# Designing a minibinder against a DUF3558 protein

The target is a DUF3558 domain-containing protein from Comamonadaceae.

Target sequence: MPSPHPLLSFVLALPLLAACSPTFNWRSVPVDGTPLEALMPCKPDAGEREVPLGGLPTRLQMRSCETGGLTFALAWADVGDAVRVPPSLSGWRRASLAGVRVDVARVDEPAVQWVVQVPGAEQSLGLQVTGVDPQGGSVDMRAVHFTHGSVVFQAAVYGQRMDAAALAAFVDGLRLP

Starting binder sequence: MASPEDRERLVEELYRQAQFLLVPVRPSARLEREARRLGIDPEELVEEAYERMLREFREELSA

Backbone model:
């Protein structure tokens, strides 16, 4: 009579360790051709376009990523000559308002200003508004335009609900020598 | 060879998907598949969508 061995095999079910990426996974992002150090909270998409910045054709580079219901954007252009910096900066600030369908005449209103400084920038000018996205929905924008030599930069965050900690992490990650 | 009407429809759809000025735009997978089915290079749609965006904001950017 064969005697089966009553082996109770208890397989300890290891808890499934779900591989979770954090919503904001900050990493260094190259800002090609510039000394800017920058962090972005996700892997960026890249683009490059010629734009009429300050009235002259200018090659602009773009990085963006979307996470946590927010869009993080970094763009820059070397305008080639420091005399082009003031009109380029001024034009880009106005265009940023127009891009979220806010009247550009408001660009100098106190309520639109955002006090923000990028370390090492020669100029650092912030904007804060609630505007309209391309689908007609409400959107908050926080944008800082800043300069170093002949390079003009924009760092911006867009979303329906601005996340103050994520915004601070993005801005605090920007540094020029 | 795609008709001009089909091309215009896809460009318009992609332009409406553009969210913010000077942010890279990528077509959805569905839009890419439809473009390729019609013989349209999706990169050409992206280029045209950006061109329309820049025309809309040229005055502001130009200072």
């Amino acid at each position: 009579m064969p005697s089966p061995h009553p082996l109770l095999s208890f397989v300890l079910a290891l808890p499934l360790l779900a591989a979770c990426s954090p919503t904001f996974n900050w990493r260094s992002v190259p800002v090609d051709g510039t000394p800017l150090e920058a962090l972005m909270p996700c892997k960026p998409d890249a683009g490059e376009r010629e734009v009429p910045l300050g009235g002259l054709p200018t090659r602009l580079q773009m990085r963006s990523c979307e996470t946590g219901g927010l869009t993080f954007a970094l763009a820059w252009a070397d305008v080639g000559d420091a005399v082009r910096v003031p009109p380029s900066l001024s034009g880009w600030r106005r265009a940023s308002l127009a891009g979220v369908r806010v009247d550009v005449a408001r660009v100098d209103e106190p309520a639109v200003q955002w006090v923000v400084q990028v370390p090492g920038a020669e100029q650092s000018l912030g904007l804060q508004v609630t505007g309209v996205d391309p689908q007609g929905g409400s959107v908050d924008m926080r944008a800082v335009h800043f300069t170093h030599g002949s390079v003009v930069f924009q760092a911006a965050v867009y979303g329906q609900r601005m996340d103050a900690a994520a915004l601070a992490a993005f801005v605090d990650g920007l540094r020029l020598p | 060879m795609a008709s001009p009407e089909d091309r215009e429809r896809l460009v318009e759809e992609l332009y409406r998907q553009a969210q913010f000025l000077l942010v890279p735009v990528r077509p959805s997978a569905r839009l890419e598949r439809e473009a390729r089915r019609l013989g349209i290079d999706p990169e050409e749609l992206v280029e045209e969508a950006y061109e329309r965006m820049l025309r809309e904001f040229r005055e502001e950017l130009s200072a």

None of these binders has been made or tested, so every structure and binding effect described here is a computed prediction.

## 1. What do R16K and L54R do to the starting design?

Predicted affinity falls sharply, and the start remains the working design. Originally, binder Arg16 in helix 1 makes a backbone hydrogen bond to target Gln135, and Leu54 in helix 3 rests on target Val51. A charge may suit that valine poorly, but the mutant cannot be placed reliably enough to tell.

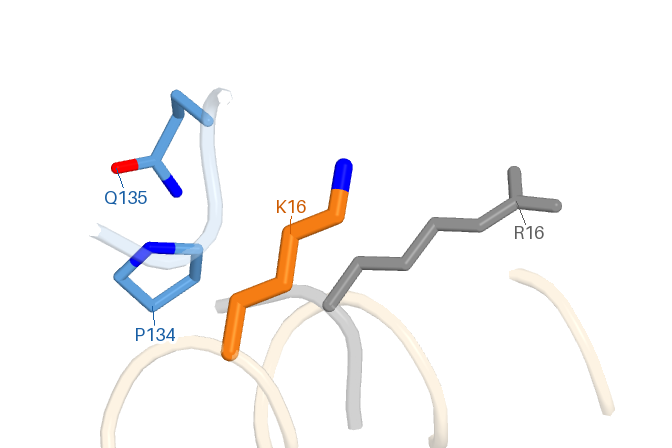
R16K near target Pro134 and Gln135, with the old side chain gray, the new one orange and target residues blue. The close-ups each come from a single predicted structure, whose polar contacts are dashed; only those that persist from model to model count as bonds in the text.

## 2. How do F20M, E60I and A63G fare?

They bring a predicted gain and enter the working design. In helix 1, Met20 trades Phe20's contacts with target Thr71 and Val139 for Val100 and Pro134, while keeping Tyr158 and adding a backbone hydrogen bond to it. Near the binder's C-terminus, Ile60 lies against target Arg94 and Ala95, and both it and Gly63 make backbone hydrogen bonds to that arginine. The whole binder shifts, and no single mutation can take the credit.

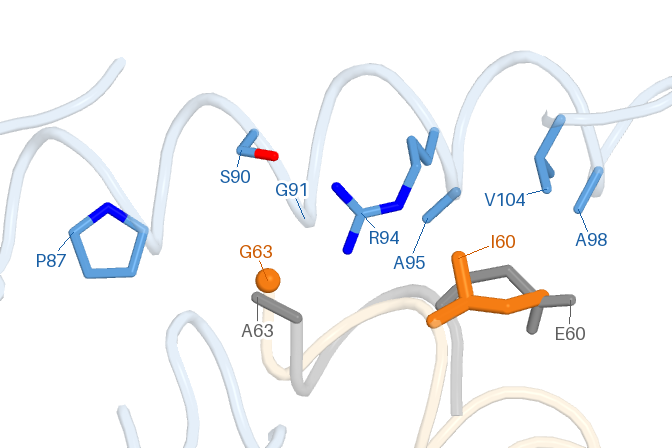
E60I and A63G near target Gly91, Arg94, Ala95 and Ala98.

## 3. What follows from Y15V and P24F?

Predicted affinity rises, and both are carried forward. Binder position 15 has no lasting contact either way. In the binder's loop, Pro24 touched target Arg49, whereas Phe24 spreads across target Asp45, Ala46, Gly47, Met62 and Ser64. The broad ring plausibly covers these strands better. Binder Arg26 also gains a salt bridge to target Asp45, and binder Arg16 a hydrogen bond to the target's Pro134 backbone.

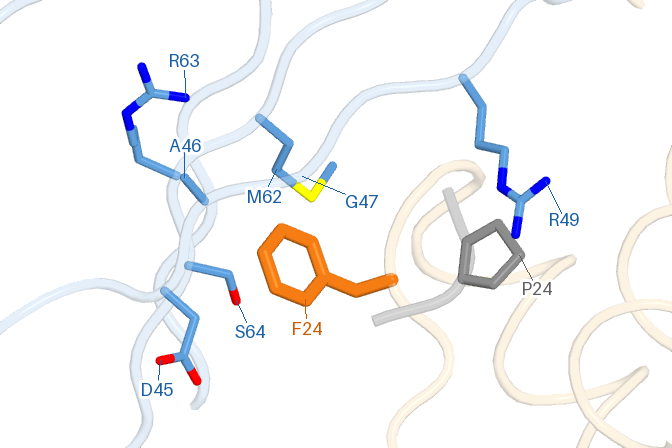
P24F near target Asp45, Gly47, Arg49, Met62 and Ser64.

## 4. What is the effect of Q19F and S62G?

The pair is expected to hurt badly and is dropped. Gln19 in helix 1 gives up a hydrogen bond to target Arg101, which phenylalanine cannot replace by leaning on target Gly99. At the end of helix 3, Gly62 loses the backbone hydrogen bond that serine made with target Gly55. Either loss could matter.

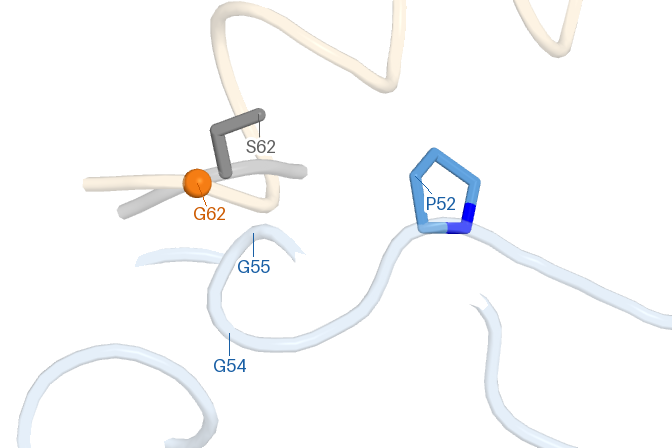
S62G near target Pro52, Gly54 and Gly55.

## 5. What happens with F24Y and Y50F?

Together they are predicted to be neutral, and the working design stands. Binder Tyr24 exchanges broad packing for contact and a hydrogen bond with target Asp45, perhaps an even trade. In helix 3, position 50 lies against target Arg49 with or without its hydroxyl.

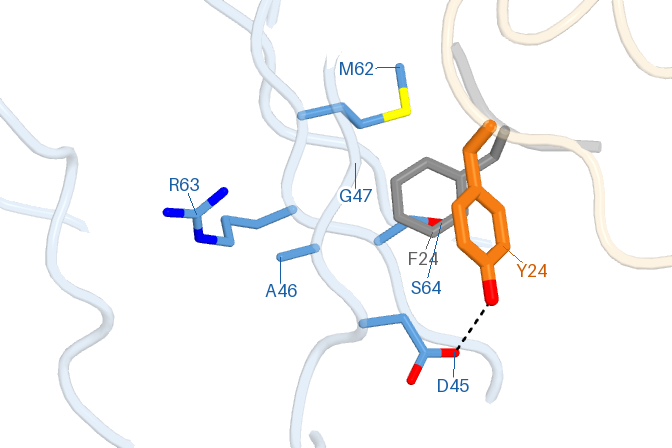
F24Y near target Asp45, Gly47, Met62 and Ser64.

## 6. How does the design respond to Q19F and M20F?

The predicted loss is large, so neither stays. Binder Phe19 again lacks the hydrogen bond to target Arg101. Binder Phe20 touches more of the target than methionine did, adding Asp133 and Val139, but loses the backbone hydrogen bond to Tyr158. Extra packing apparently does not repay these polar contacts.

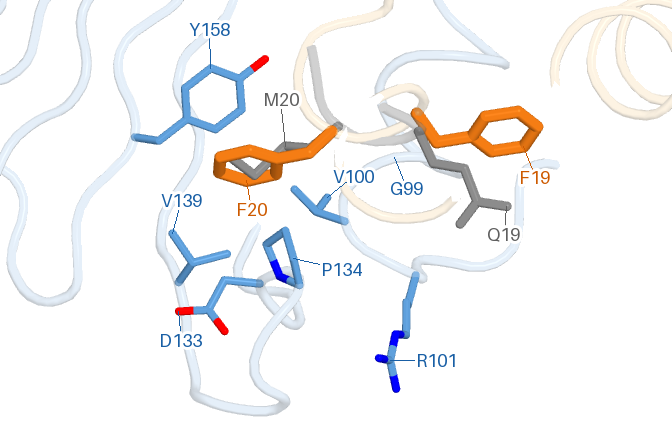
M20F and Q19F near target Val100, Arg101, Pro134 and Tyr158.

## 7. What about Q19F with F24P?

Predicted affinity falls steeply, and the pair is discarded. Binder Phe19 forfeits the bond to target Arg101, while Pro24 retreats from the broad strand surface to target Arg49. Every variant with Q19F so far has suffered, which casts suspicion on it without isolating it.

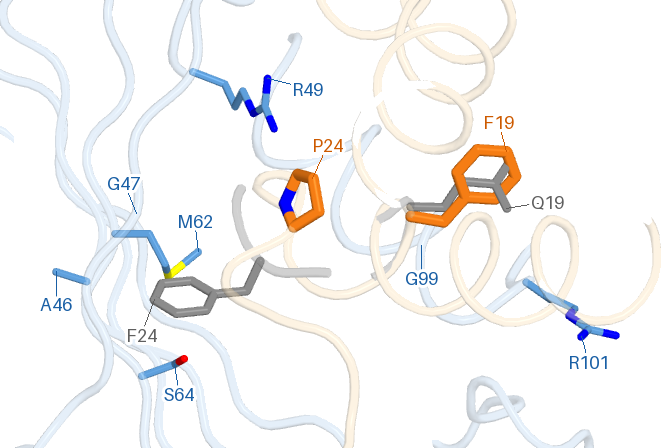
F24P and Q19F near target Gly47, Arg49, Met62 and Arg101.

## 8. Where do E13Y, L21V and F57S lead?

They are predicted to be deleterious and are not kept. In helix 1, Tyr13 gains a hydrogen bond to target Gln135, and Val21 retains leucine's contacts with target Met62 and Tyr158. In helix 3, however, Phe57 covered target Ala95, Ala98 and Gly99, and serine has no stable contact there. These small residues offer a shallow helical surface that probably favors a large ring.

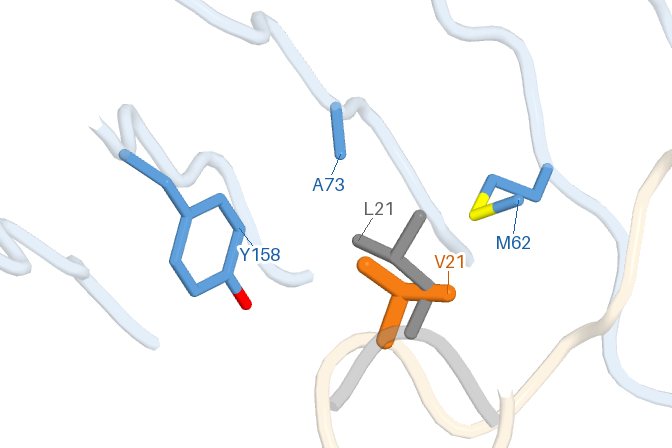
L21V near target Met62, Ala73 and Tyr158.

## 9. How do L21V and F57V compare with the working design?

The variant is inferior by the score and is set aside. Binder Val21 holds target Met62 but this time loses Tyr158, and binder Val57 fails to engage the target helix. Hydrophobicity without reach seems insufficient, though either shortened side chain could be responsible.

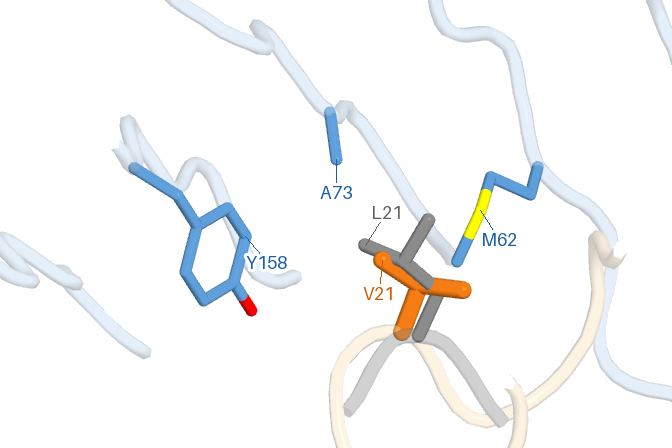
L21V beside target Met62, Ala73 and Tyr158.

## 10. What comes of Y50W and F57I?

These helix 3 mutations are expected to hurt and are left behind. Trp50 keeps target Arg49 and adds Val51, but binder Leu54 loses that same valine. Ile57 reaches only target Ala95, again suggesting that an aliphatic side chain covers less than the ring does.

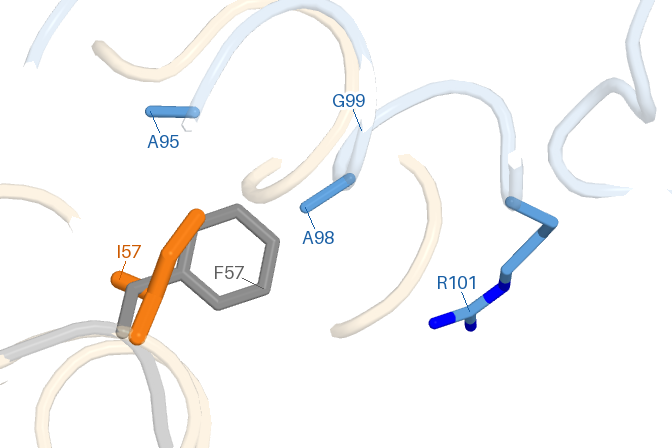
F57I near target Ala95, Ala98 and Gly99.

## 11. What do R16K and E47D do?

Predicted affinity holds about level, and neither is adopted. Binder Lys16 still touches target Pro134 but loses the hydrogen bond to its backbone. The shorter Asp47 in helix 3 loses the salt bridge to target Arg49. Both bonds appear dispensable here, which points tentatively to L54R as the trouble in step 1.

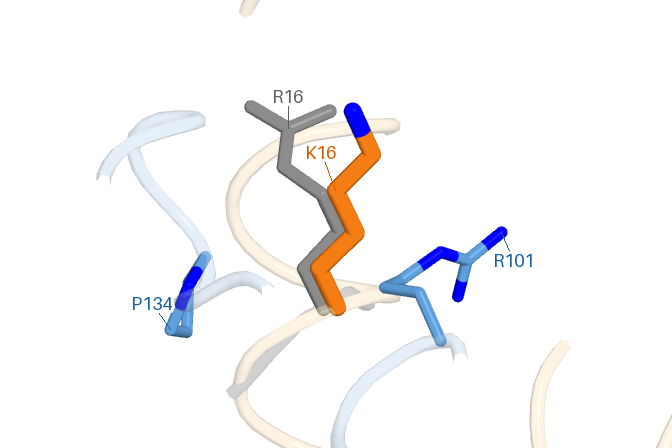
R16K near target Arg101 and Pro134.

## 12. How do Y50R and L61E fare?

They produce a large predicted loss and are rejected. Binder Arg50 puts a positive charge beside target Arg49. In helix 3, Leu61 sat against target Pro52 and Ala95 with a backbone hydrogen bond to Gly54; glutamate keeps only the proline of these, while adding target Leu53. Both repulsion and a charge in a nonpolar site may contribute.

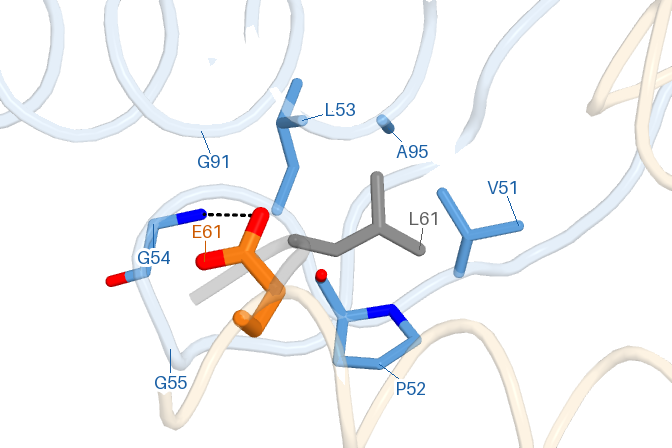
L61E near target Pro52, Leu53, Gly54 and Ala95.

## 13. What is the effect of L54V and R58L?

The pair is predicted to be neutral, leaving the working design unchanged. In helix 3, position 54 moves from target Val51 to Pro52, and Leu58 touches that proline just as arginine did. This patch seems to accept several kinds of hydrocarbon contact.

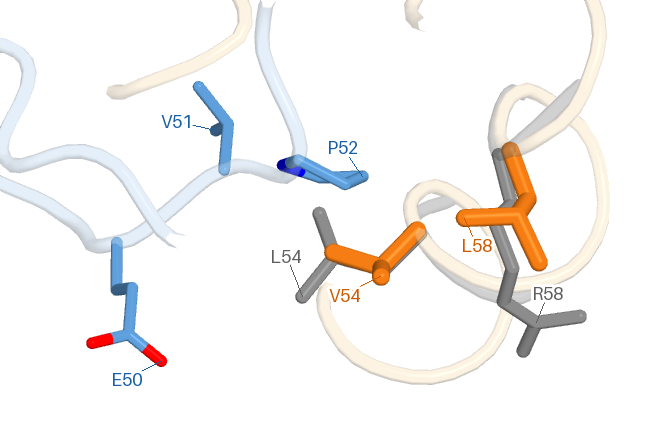
L54V and R58L near target Glu50, Val51 and Pro52.

## 14. What happens with Q19M, M20F and G63A?

The result is far inferior by the score and is dropped. Binder Met19 is close to glutamine in size but lacks the amide that bonded to target Arg101. Binder Phe20 again loses the backbone bond to target Tyr158, while the terminal Ala63 only grazes the target, as glycine did. The resemblance to step 6 suggests that polarity at position 19 matters, beyond bulk alone.

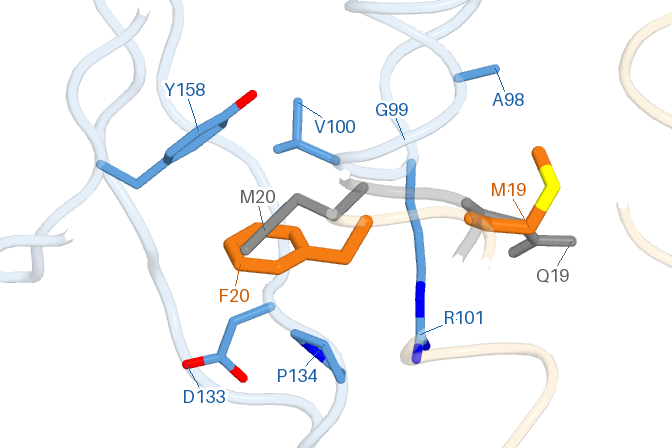
M20F and Q19M near target Val100, Arg101, Pro134 and Tyr158.

## 15. What follows from E13Q and F57Q?

Predicted affinity falls, so neither is retained. Binder position 13 had little contact to lose. Binder Gln57 merely brushes target Ala98, where phenylalanine covered Ala95, Ala98 and Gly99, making the missing ring the likelier cause.

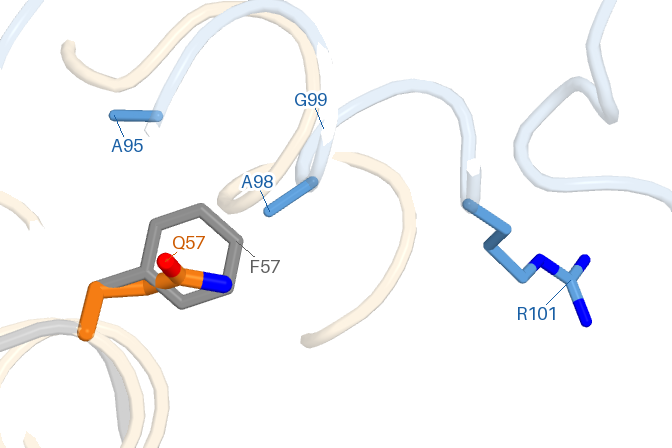
F57Q near target Ala95, Ala98 and Gly99.

## 16. Where do V23P, F24E and G63A lead?

They are predicted to be deleterious and go no further. In the binder's loop, Pro23 preserves most of valine's contacts, but Glu24 keeps only target Met62 from the ring's footprint. Binder position 63 stays marginal. Lost aromatic packing is a reasonable explanation, although proline could also strain the loop.

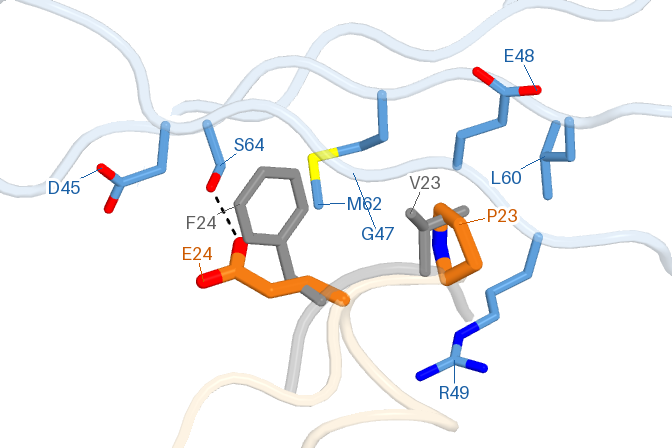
V23P and F24E near target Asp45, Gly47, Arg49 and Met62.

## 17. How does the design respond to V23K and L61T?

The pair is expected to hurt severely and is discarded. Binder Val23 lay across target Gly47, Glu48, Arg49, Leu60 and Met62; lysine keeps only the last and hydrogen-bonds to target Ser64. Neighboring binder Phe24 loses much of its packing. Binder Thr61 bonds to the target's Pro52 backbone but gives up Gly54 and Ala95. The new hydrogen bonds apparently cannot offset disruption at both sites.

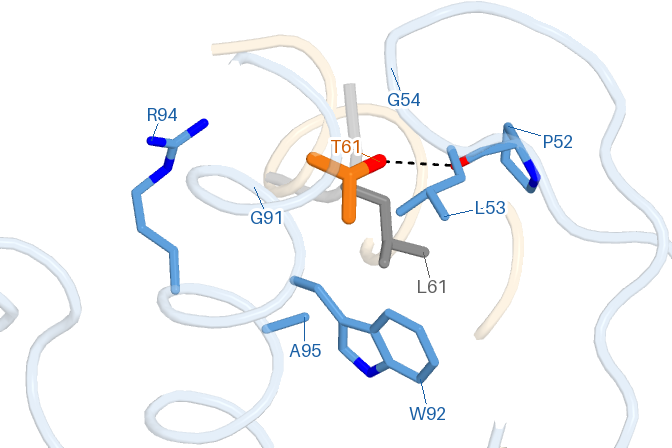
L61T near target Pro52, Leu53, Gly54, Gly91 and Ala95.

## 18. What comes of V23G and P42L?

Predicted affinity rises, and both join the working design. Binder Gly23 surrenders valine's packing but makes a backbone hydrogen bond to target Arg49. Binder Phe24 now occupies the surface that valine covered, and binder Tyr50 gains a hydrogen bond to the target's Glu50 backbone. Glycine may let the loop settle differently. Leu42 has no persistent target contact, but replacing proline could steady helix 3, so the credit cannot be assigned.

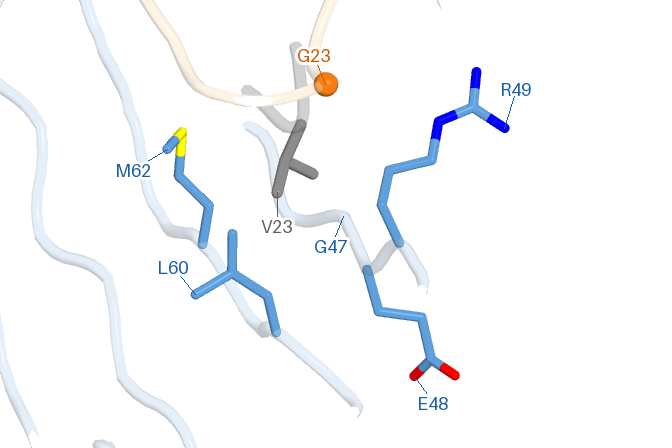
V23G near target Gly47, Glu48, Arg49, Leu60 and Met62.

## 19. What do F24P and I60E do?

These reversions bring a large predicted loss and are not kept. Binder Pro24 retains much of the ring's footprint but loses target Leu60, and binder Gly23 loses its bond to target Arg49. Binder Glu60 still touches target Ala95 but no longer packs against or bonds to Arg94, despite their opposite charges. Either site could account for the decline.

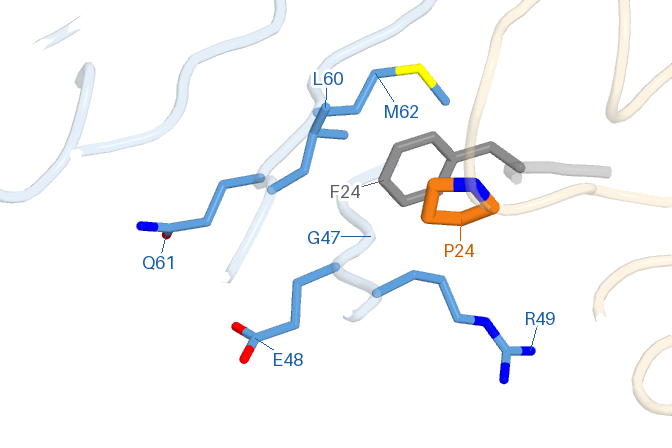
F24P near target Gly47, Arg49, Leu60 and Met62.

## What does this target want from a binder?

The best design is the one from step 18, far superior to the start by the score and modelled with a confident interface. It carries Y15V, F20M, V23G, P24F, P42L, E60I and A63G.

Final binder sequence: MASPEDRERLVEELVRQAQMLLGFVRPSARLEREARRLGIDLEELVEEAYERMLREFREILSG

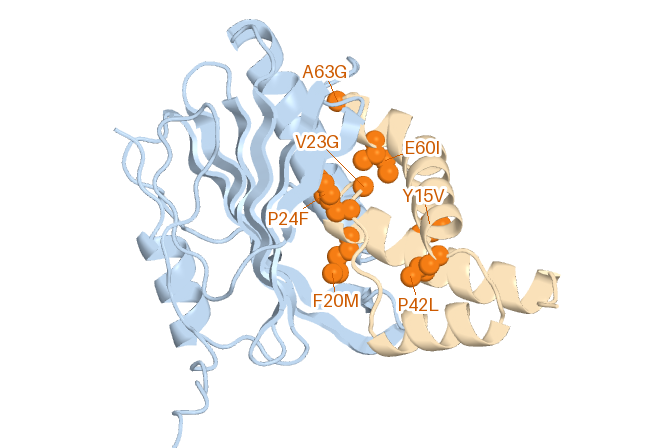
The final complex, with the target pale blue, the binder pale orange and side chains that differ from the start as orange spheres.

The predictions favor nonpolar coverage supported by backbone hydrogen bonds. Along the target strands bearing Arg49, Leu60 and Met62, they favor binder Leu21 and Leu22, a flexible Gly23 and an aromatic ring at 24. Along the target helix from Arg94 to Gly99, they favor a large ring at binder position 57 and aliphatic side chains at 60 and 61, the latter also reaching target Pro52 and Gly54. Binder Met20 supplies a pliable nonpolar chain among target Val100, Pro134 and Tyr158.

Binder Gln19 also looks worth keeping: every variant replacing it has a large predicted loss, although its bond to target Arg101 is not among the final contacts. Conservative changes at binder positions 16, 47 and 54 appear tolerated, as do Phe50 and Leu58.

The predictions disfavor smaller residues at binder position 57, proline or glutamate at 24, a positive charge at 50, and charges at 23, 54, 60 or 61. Because the mutations always came in groups, each of these preferences remains an inference.